# Editing a minibinder against desulfoferrodoxin

Target, desulfoferrodoxin: MATEQQGVYKCDTCGNIVEVLHSGAAALVCCGKPMRQLKENTTDAAQEKHVPVIEVTAEGVKVSVGSVAHPMTEEHYIEWIELIADNKSYRQFLKPGQAPEAFFCCIKAAKITAREYCNLHGLWKAEA

Starting binder: GRPAVLTLVDRRGRPVVTLIAYSARIIERLARRVAARRPDIDPRDLERALREMREGRRRARIRLRR

Backbone model:
């Protein structure tokens, strides 16, 4: 299966997660199997804790996960927040114990997508 | 679904703060938090915008006072 630019793929055997920078015609293979593409907003889990909330100001873009703060424990946390702003992408990795949020300074973009990855509940996004 | 969007604009109509969330209920919560820290938001304009969004408008604007 062809890959998609900025598509996020996971190996269910070893746990590797990759984001594709350049799409190719063949499937990504890890541990002898095609990697599974993570589809945003498809996991049956609380939307208020997973769908990112976006605040845009002159200073930048704040992304919070979500309207109700997501857990940030060793067993259950938001691993990273990504901001896709026109032709640029930015990522903040998070650790257990941190607030489930990120700030990206100096963003000027016509289109903004925020994504986040929950280690238990997958990939989620909001667009503006 | 399309997101709910609330934009605070300056006197020239330029965006100063844009709030984007899944639903109008979330926008209301965020907007009230922002308004608590910004004296340049007219409470009447805030309540009008939030009412419009509760009634189905996906996008609303509030002009900041100075």
């Amino acid at each position: 299966m062809a890959t998609e630019q900025q598509g996020v793929y996971k190996c269910d055997t070893c746990g590797n997660i990759v984001e594709v920078l350049h799409s190719g015609a063949a499937a990504l293979v890890c541990c002898g199997k095609p990697m599974r593409q993570l589809k945003e907003n498809t996991t049956d889990a609380a939307q208020e804790k997973h769908v990112p909330v976006i605040e845009v100001t002159a200073e930048g873009v704040k992304v919070s996960v979500g309207s109700v703060a997501h857990p940030m424990t060793e067993e259950h946390y938001i691993e990273w927040i990504e901001l896709i702003a026109d032709n640029k992408s930015y990522r903040q990795f998070l650790k257990p114990g941190q607030a489930p949020e990120a700030f990206f300074c100096c963003i000027k973009a016509a289109k903004i997508t925020a994504r986040e990855y929950c280690n238990l509940h997958g990939l989620w996004k909001a667009e503006a | 679904g399309r997101p709910a969007v609330l934009t605070l604009v300056d006197r020239r109509g330029r965006p100063v703060v844009t709030l984007i969330a899944y639903s109008a209920r979330i926008i209301e919560r965020l907007a009230r938090r922002v308004a608590a820290r910004r004296p340049d938001i007219d409470p009447r304009d805030l309540e009008r915008a939030l009412r419009e969004m509760r009634e189905g408008r996906r996008r609303a604007r509030i002009r900041l006072r100075r």

All structures and binding effects here were predicted by computation, and none was measured in an experiment.

## Trial 1: I26F

With I26F, the modelled complex seemed far more tightly bound. The starting binder had no reliable placement on the target, whereas this variant settled into one, with F26 in its first helix lying against target Q47, E48, V51 and S67. The broad aromatic ring may have offered a better surface for that patch, and it also replaced a side chain branched right next to the backbone. The I26F variant became the parent sequence.

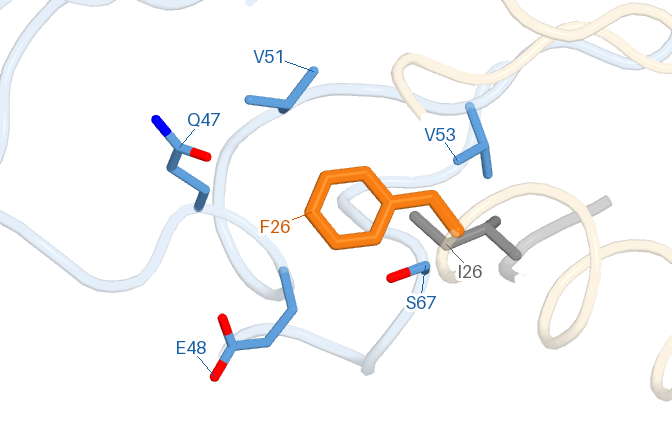
I26F beside target Q47, E48, V51, V53 and S67, with the old side chain in gray, the new one in orange and target residues in blue. These views use one predicted model apiece and draw its polar contacts as dashes; the description keeps to bonds found in a majority of the models.

## Trial 2: Y22F

As long as Y22F was included, the binder was predicted to fall far short of the parent sequence. Y22, in a binder loop, had rested against target V51, and without its hydroxyl the binder could no longer be placed with confidence. That one nonpolar contact did not explain so large a loss, though the position may need a polar tip. The edit was dropped.

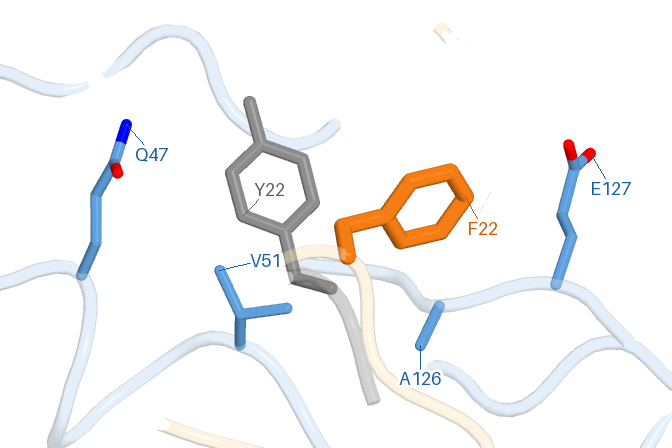
Y22F laid onto the earlier design's pose, near target Q47, V51, A126 and E127.

## Trial 3: F26D

Once F26D was made, the binder was predicted to hold the target more tightly. D26 gave up the ring's contacts with target Q47, E48 and V51, but stayed against target S67 and formed a hydrogen bond to it. A carboxylate is a good acceptor, and a well-placed polar interaction was apparently worth more than broad contact with this largely polar patch. D26 was carried forward.

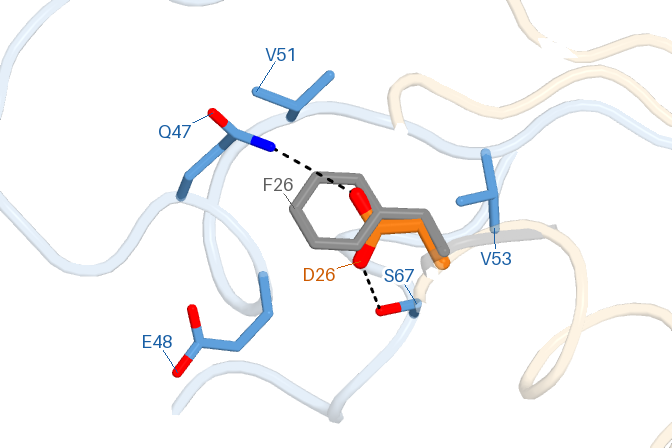
F26D with target Q47, E48, V51, V53 and S67.

## Trial 4: D26V

In terms of predicted binding, D26V made the binder far inferior to the parent sequence. Valine's side chain cannot reproduce the hydrogen bond to target S67, and no dependable binding mode emerged. Hydrophobicity alone was an unlikely cause, since phenylalanine had supported a pose. Valine and the original isoleucine are both beta-branched, a shape that may fit this helical site poorly. D26 stayed.

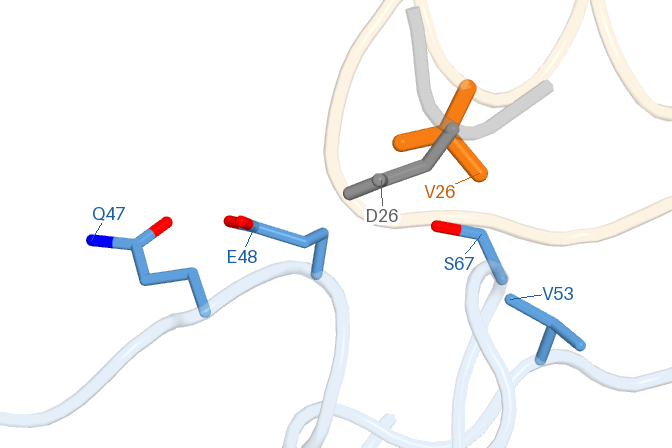
D26V near target Q47, E48, V53 and S67.

## Trial 5: V17I

With V17I, the computed complex seemed about as tightly bound as before. V17, in the binder's second strand, lay against target E55 and T57, and isoleucine met the same residues. Both side chains suit a strand, and the extra carbon found no new partner. The parent sequence kept V17.

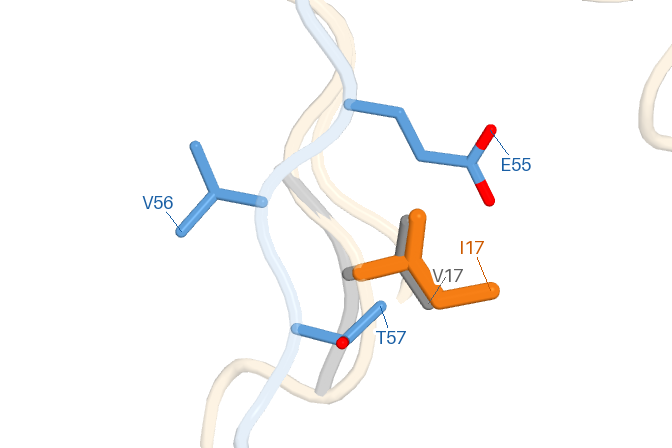
V17I alongside target E55, V56 and T57.

## Trial 6: L19F

Carrying L19F, the binder was expected to underperform the parent sequence by a wide margin. Either residue at this second-strand position contacted target E55, but the variant lost the salt bridge between binder R37 and that glutamate. Binder R37 also ceased to sit near the like-charged target K62, which evidently did not compensate. The larger ring may have disturbed the charge pairing around it. L19 was retained.

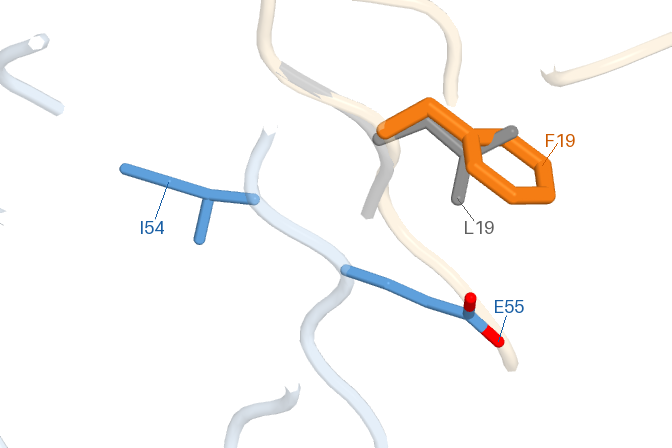
L19F next to target I54 and E55.

## Trial 7: I20L

Once I20L was introduced, the binder was modelled as binding more loosely. I20, in the second strand, made a backbone-to-backbone hydrogen bond with target I54 and nestled against target I54 and A128. Leucine kept all of this, so the contacts did not explain the decline. Isoleucine's greater preference for strands is one possible reason. The edit was not kept.

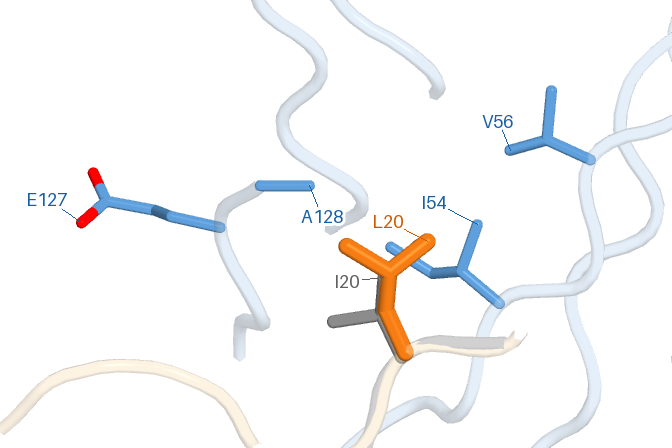
I20L among target I54, V56, E127 and A128.

## Trial 8: R29G

For predicted binding, R29G left the binder far behind the parent sequence. From the first helix, R29 had hydrogen-bonded to target S67 and lain along target S67 and V68. Glycine made no lasting contact with the target. Besides removing those interactions, it may have loosened the helix through its flexible backbone. R29 stayed.

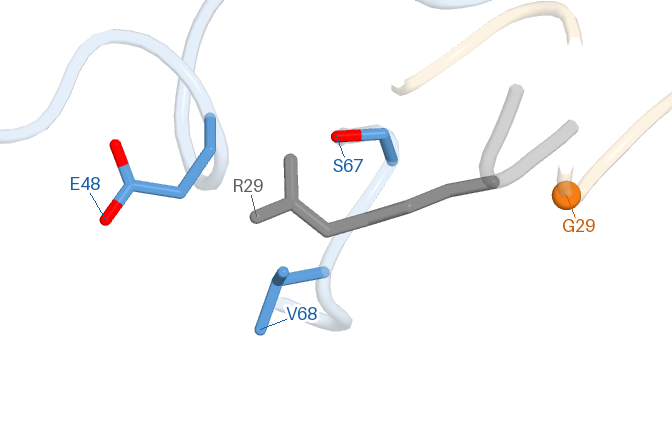
R29G with target E48, S67 and V68.

## Trial 9: A21K

With A21K, the predicted complex seemed much more loosely bound. The methyl group of A21, in the binder's second strand, had sat against target V53, and the lysine variant had no trustworthy docking position. A long, charged side chain was probably hard to accommodate against a nonpolar residue where the two chains came close. The edit was discarded.

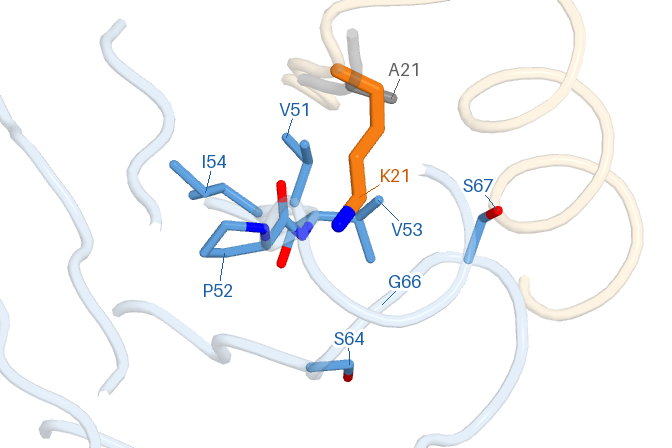
A21K laid onto the earlier design's pose, with nearby target residues including V51, V53, I54 and S67.

## Trial 10: R33I

As long as R33I was present, the binder was predicted to do far worse than the parent sequence. R33, in the first helix, had only grazed target V53, S64, G66 and S67, yet isoleucine left the binding mode uncertain. Such light contacts did not account for the size of the effect. Arginine's charge, flexibility or affinity for a helical backbone may have mattered. R33 was kept.

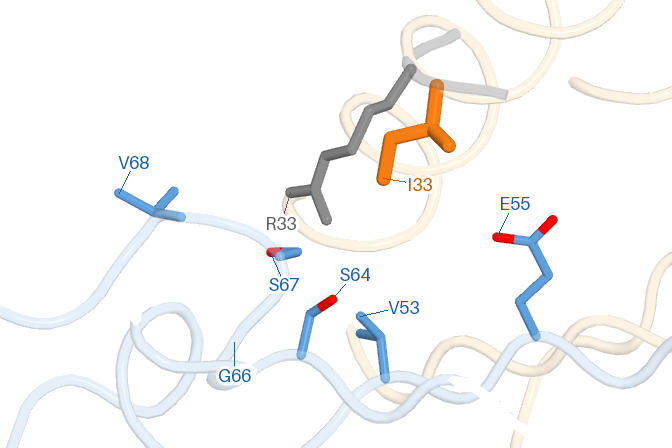
R33I superimposed on the earlier design's pose, near target V53, E55, S64, G66, S67 and V68.

## Trial 11: A21L

Once A21L was in place, the binder was expected to bind far more loosely. Alanine's contact with target V53 again gave way to a complex with no settled arrangement. Leucine is uncharged and would ordinarily suit a valine neighbour, so its failure alongside lysine's pointed to limited room at this strand position. A21 remained.

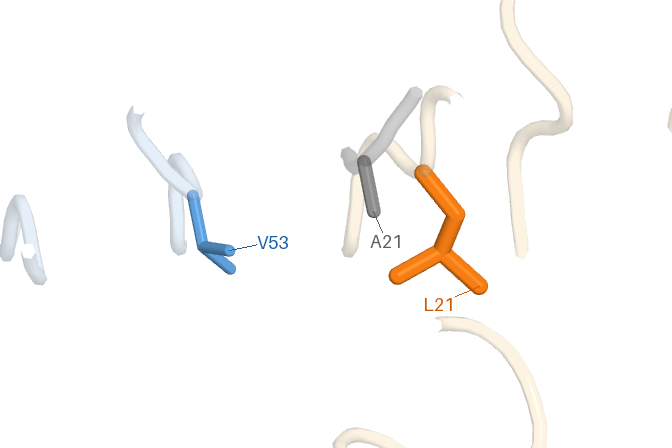
A21L beside target V53.

## Trial 12: V16A

In terms of computed binding, V16A put the binder on par with the parent sequence. Valine and alanine at this second-strand position both merely brushed target V56, T57 and A58. The side chain appeared peripheral, with little to lose from trimming. The edit was not carried forward.

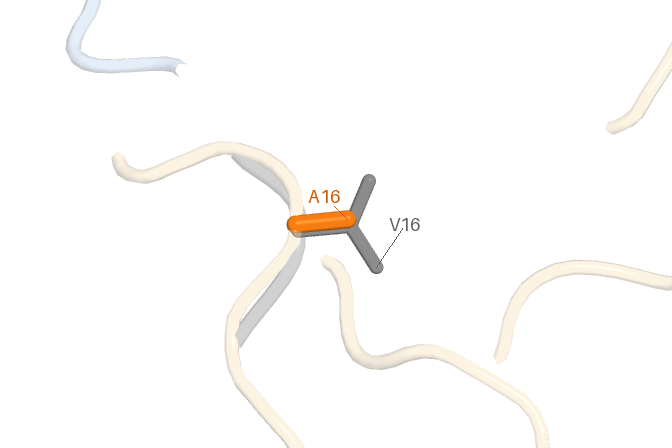
V16A, with no target residue close enough to be drawn.

## Trial 13: R29S

With R29S, the modelled complex seemed far less tightly bound. Serine still touched target S67, but arginine's hydrogen bond to it and its contact with target V68 were gone. Polarity alone was apparently insufficient at this helix position, probably because serine was too short to bridge the gap. The parent sequence was unchanged.

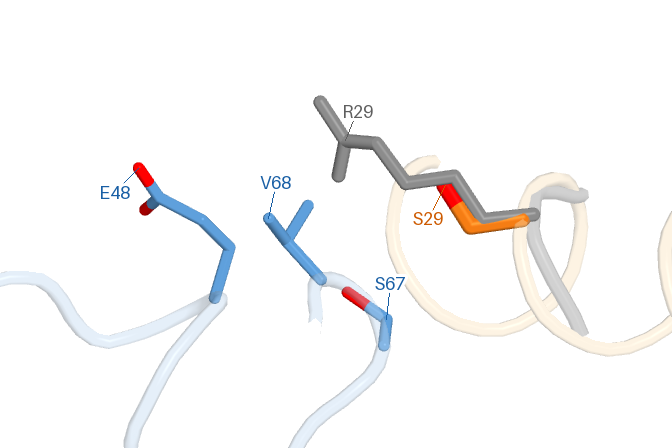
R29S near target E48, S67 and V68.

## Trial 14: R33Y

A binder that included R33Y was predicted to trail the parent sequence badly. Arginine's glancing contacts with target V53, S64, G66 and S67 gave way to an uncertain placement, as with isoleucine. Tyrosine is not beta-branched, so the shared loss of a flexible, positively charged side chain was a likelier explanation, though the contacts could not establish it. The edit was dropped.

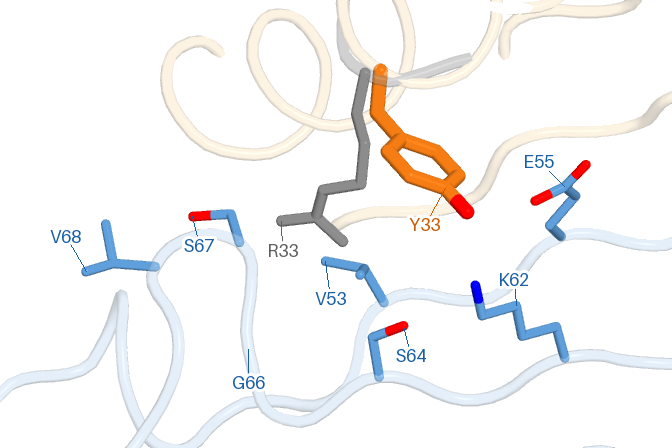
R33Y laid onto the earlier design's pose, with target residues including V53, E55, K62, S64 and S67.

## Trial 15: R29F

Once R29F was made, computed binding became much weaker. Phenylalanine reached from the helix to target S67 and V68, just as arginine had, but formed no hydrogen bond. This suggested that covering the target loop was not enough without a polar group to engage it. R29 was retained.

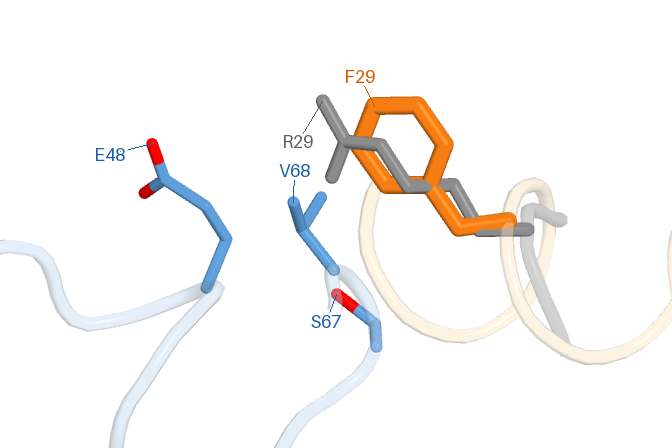
R29F alongside target E48, S67 and V68.

## Trial 16: V17A

As for predicted binding, V17A left the binder roughly level with the parent sequence. Valine's contacts with target E55 and T57 gave way to faint ones with target V56 and T57. Since neither enlarging nor shrinking this strand residue mattered much, its side chain probably contributed little. V17 stayed.

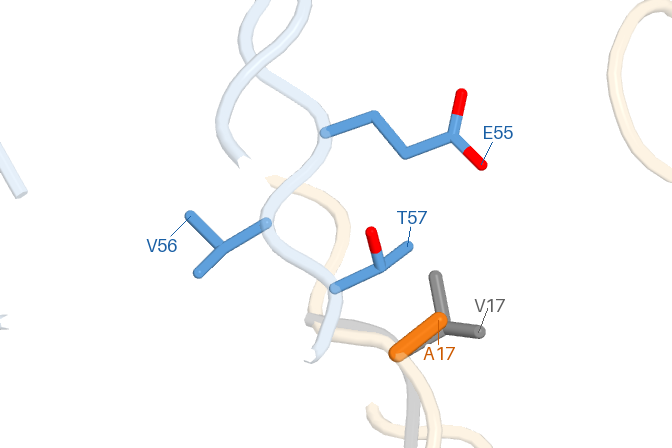
V17A with target E55, V56 and T57.

## Trial 17: Y22Q

With Y22Q, the predicted complex seemed more tightly bound. In the parent sequence, Y22 lay against target Q47 and V51. Glutamine let go of target Q47, kept V51, reached A126 and hydrogen-bonded to the backbone of target E127. Its flexible amide may have tied the binder loop to the target's C-terminal strand, which also fitted the poor showing of nonpolar phenylalanine here. Q22 joined D26 in the parent sequence.

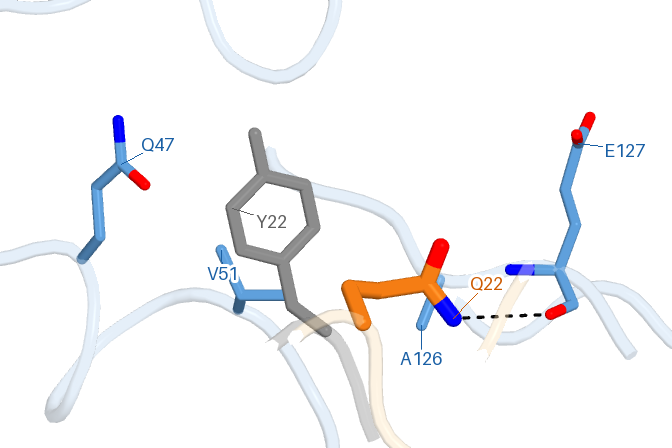
Y22Q among target Q47, V51, A126 and E127.

## Trial 18: L30K

As long as L30K was included, the binder was expected to underperform the parent sequence. L30, in the first helix, had leaned on target V53. Lysine kept that contact and added a salt bridge to target E55 and a hydrogen bond to target S64, but brought its positive charge close to target K62.

Elsewhere, binder A21 gained contact with target V53, binder R33 hydrogen-bonded to the backbone of target S67, and binder R37 was no longer near target K62. However, binder Q22 lost its hold on target A126 and E127. That loss, the new repulsion and the cost of stripping water from lysine may together have outweighed the gains. L30 was kept.

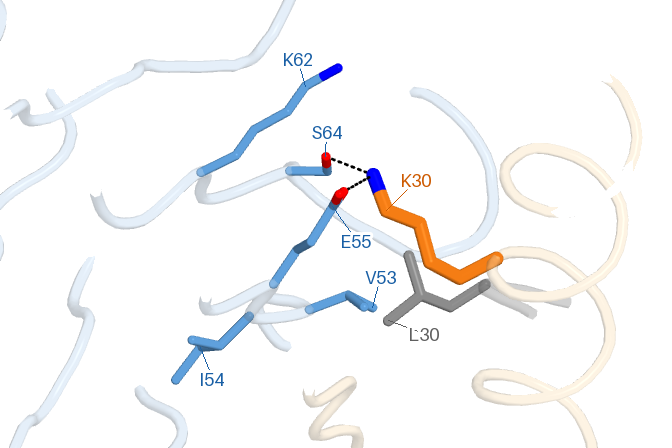
L30K near target V53, I54, E55, K62 and S64.

## Trial 19: R29H

Once R29H was introduced, the binder was predicted to bind about as before. Histidine preserved the hydrogen bond to target S67 and the contacts with target S67 and V68. Binder A21 also gained contact with target V53, and binder R33 a hydrogen bond to the backbone of target S67, without a net benefit. Histidine is mostly neutral, so reach and hydrogen bonding probably mattered more than charge at this helix position. The parent sequence kept R29.

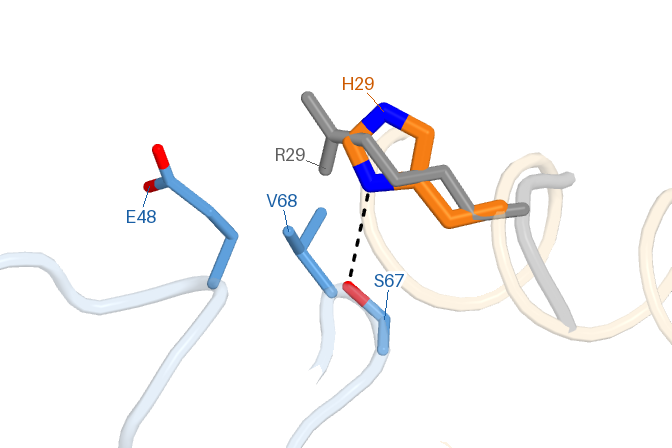
R29H beside target E48, S67 and V68.

## The final design

The best design carried Y22Q/I26D, with position 26 reached by way of phenylalanine. It had a confidently modelled interface and was predicted to bind far better than the starting binder.

Final sequence: GRPAVLTLVDRRGRPVVTLIAQSARDIERLARRVAARRPDIDPRDLERALREMREGRRRARIRLRR

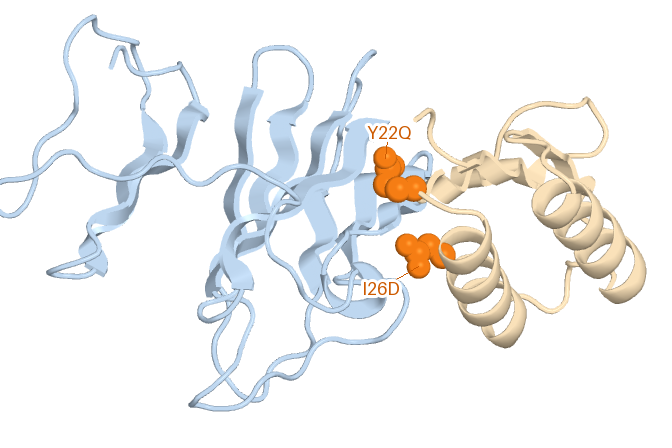
The whole final complex, with the target in pale blue, the binder in pale orange and the side chains changed by Y22Q/I26D as orange spheres.

## What this target wants from a binder

The predictions favored a binder strand paired with the target's strand, through backbone hydrogen bonds from binder T18 to target V56 and from binder I20 to target I54. Along the binder strand, they preferred leucine to phenylalanine at 19, isoleucine to leucine at 20, and a small alanine at 21. Positions 16 and 17 tolerated the modest size changes tried. Nearby, binder L30 covered target V53, and binder R37 formed a salt bridge with target E55.

Around that core, the models favored polar side chains of suitable length. Aspartate at binder position 26 and arginine or histidine at 29 hydrogen-bonded to target S67, while glutamine at 22 reached the backbone of target E127.

The predictions argued against beta-branched residues at binder position 26, long side chains at 21, phenylalanine at 22, and residues at 29 that were too short or unable to hydrogen-bond. They also favored keeping binder R33 despite its light contacts, and avoiding lysine at 30 despite the extra interactions it made.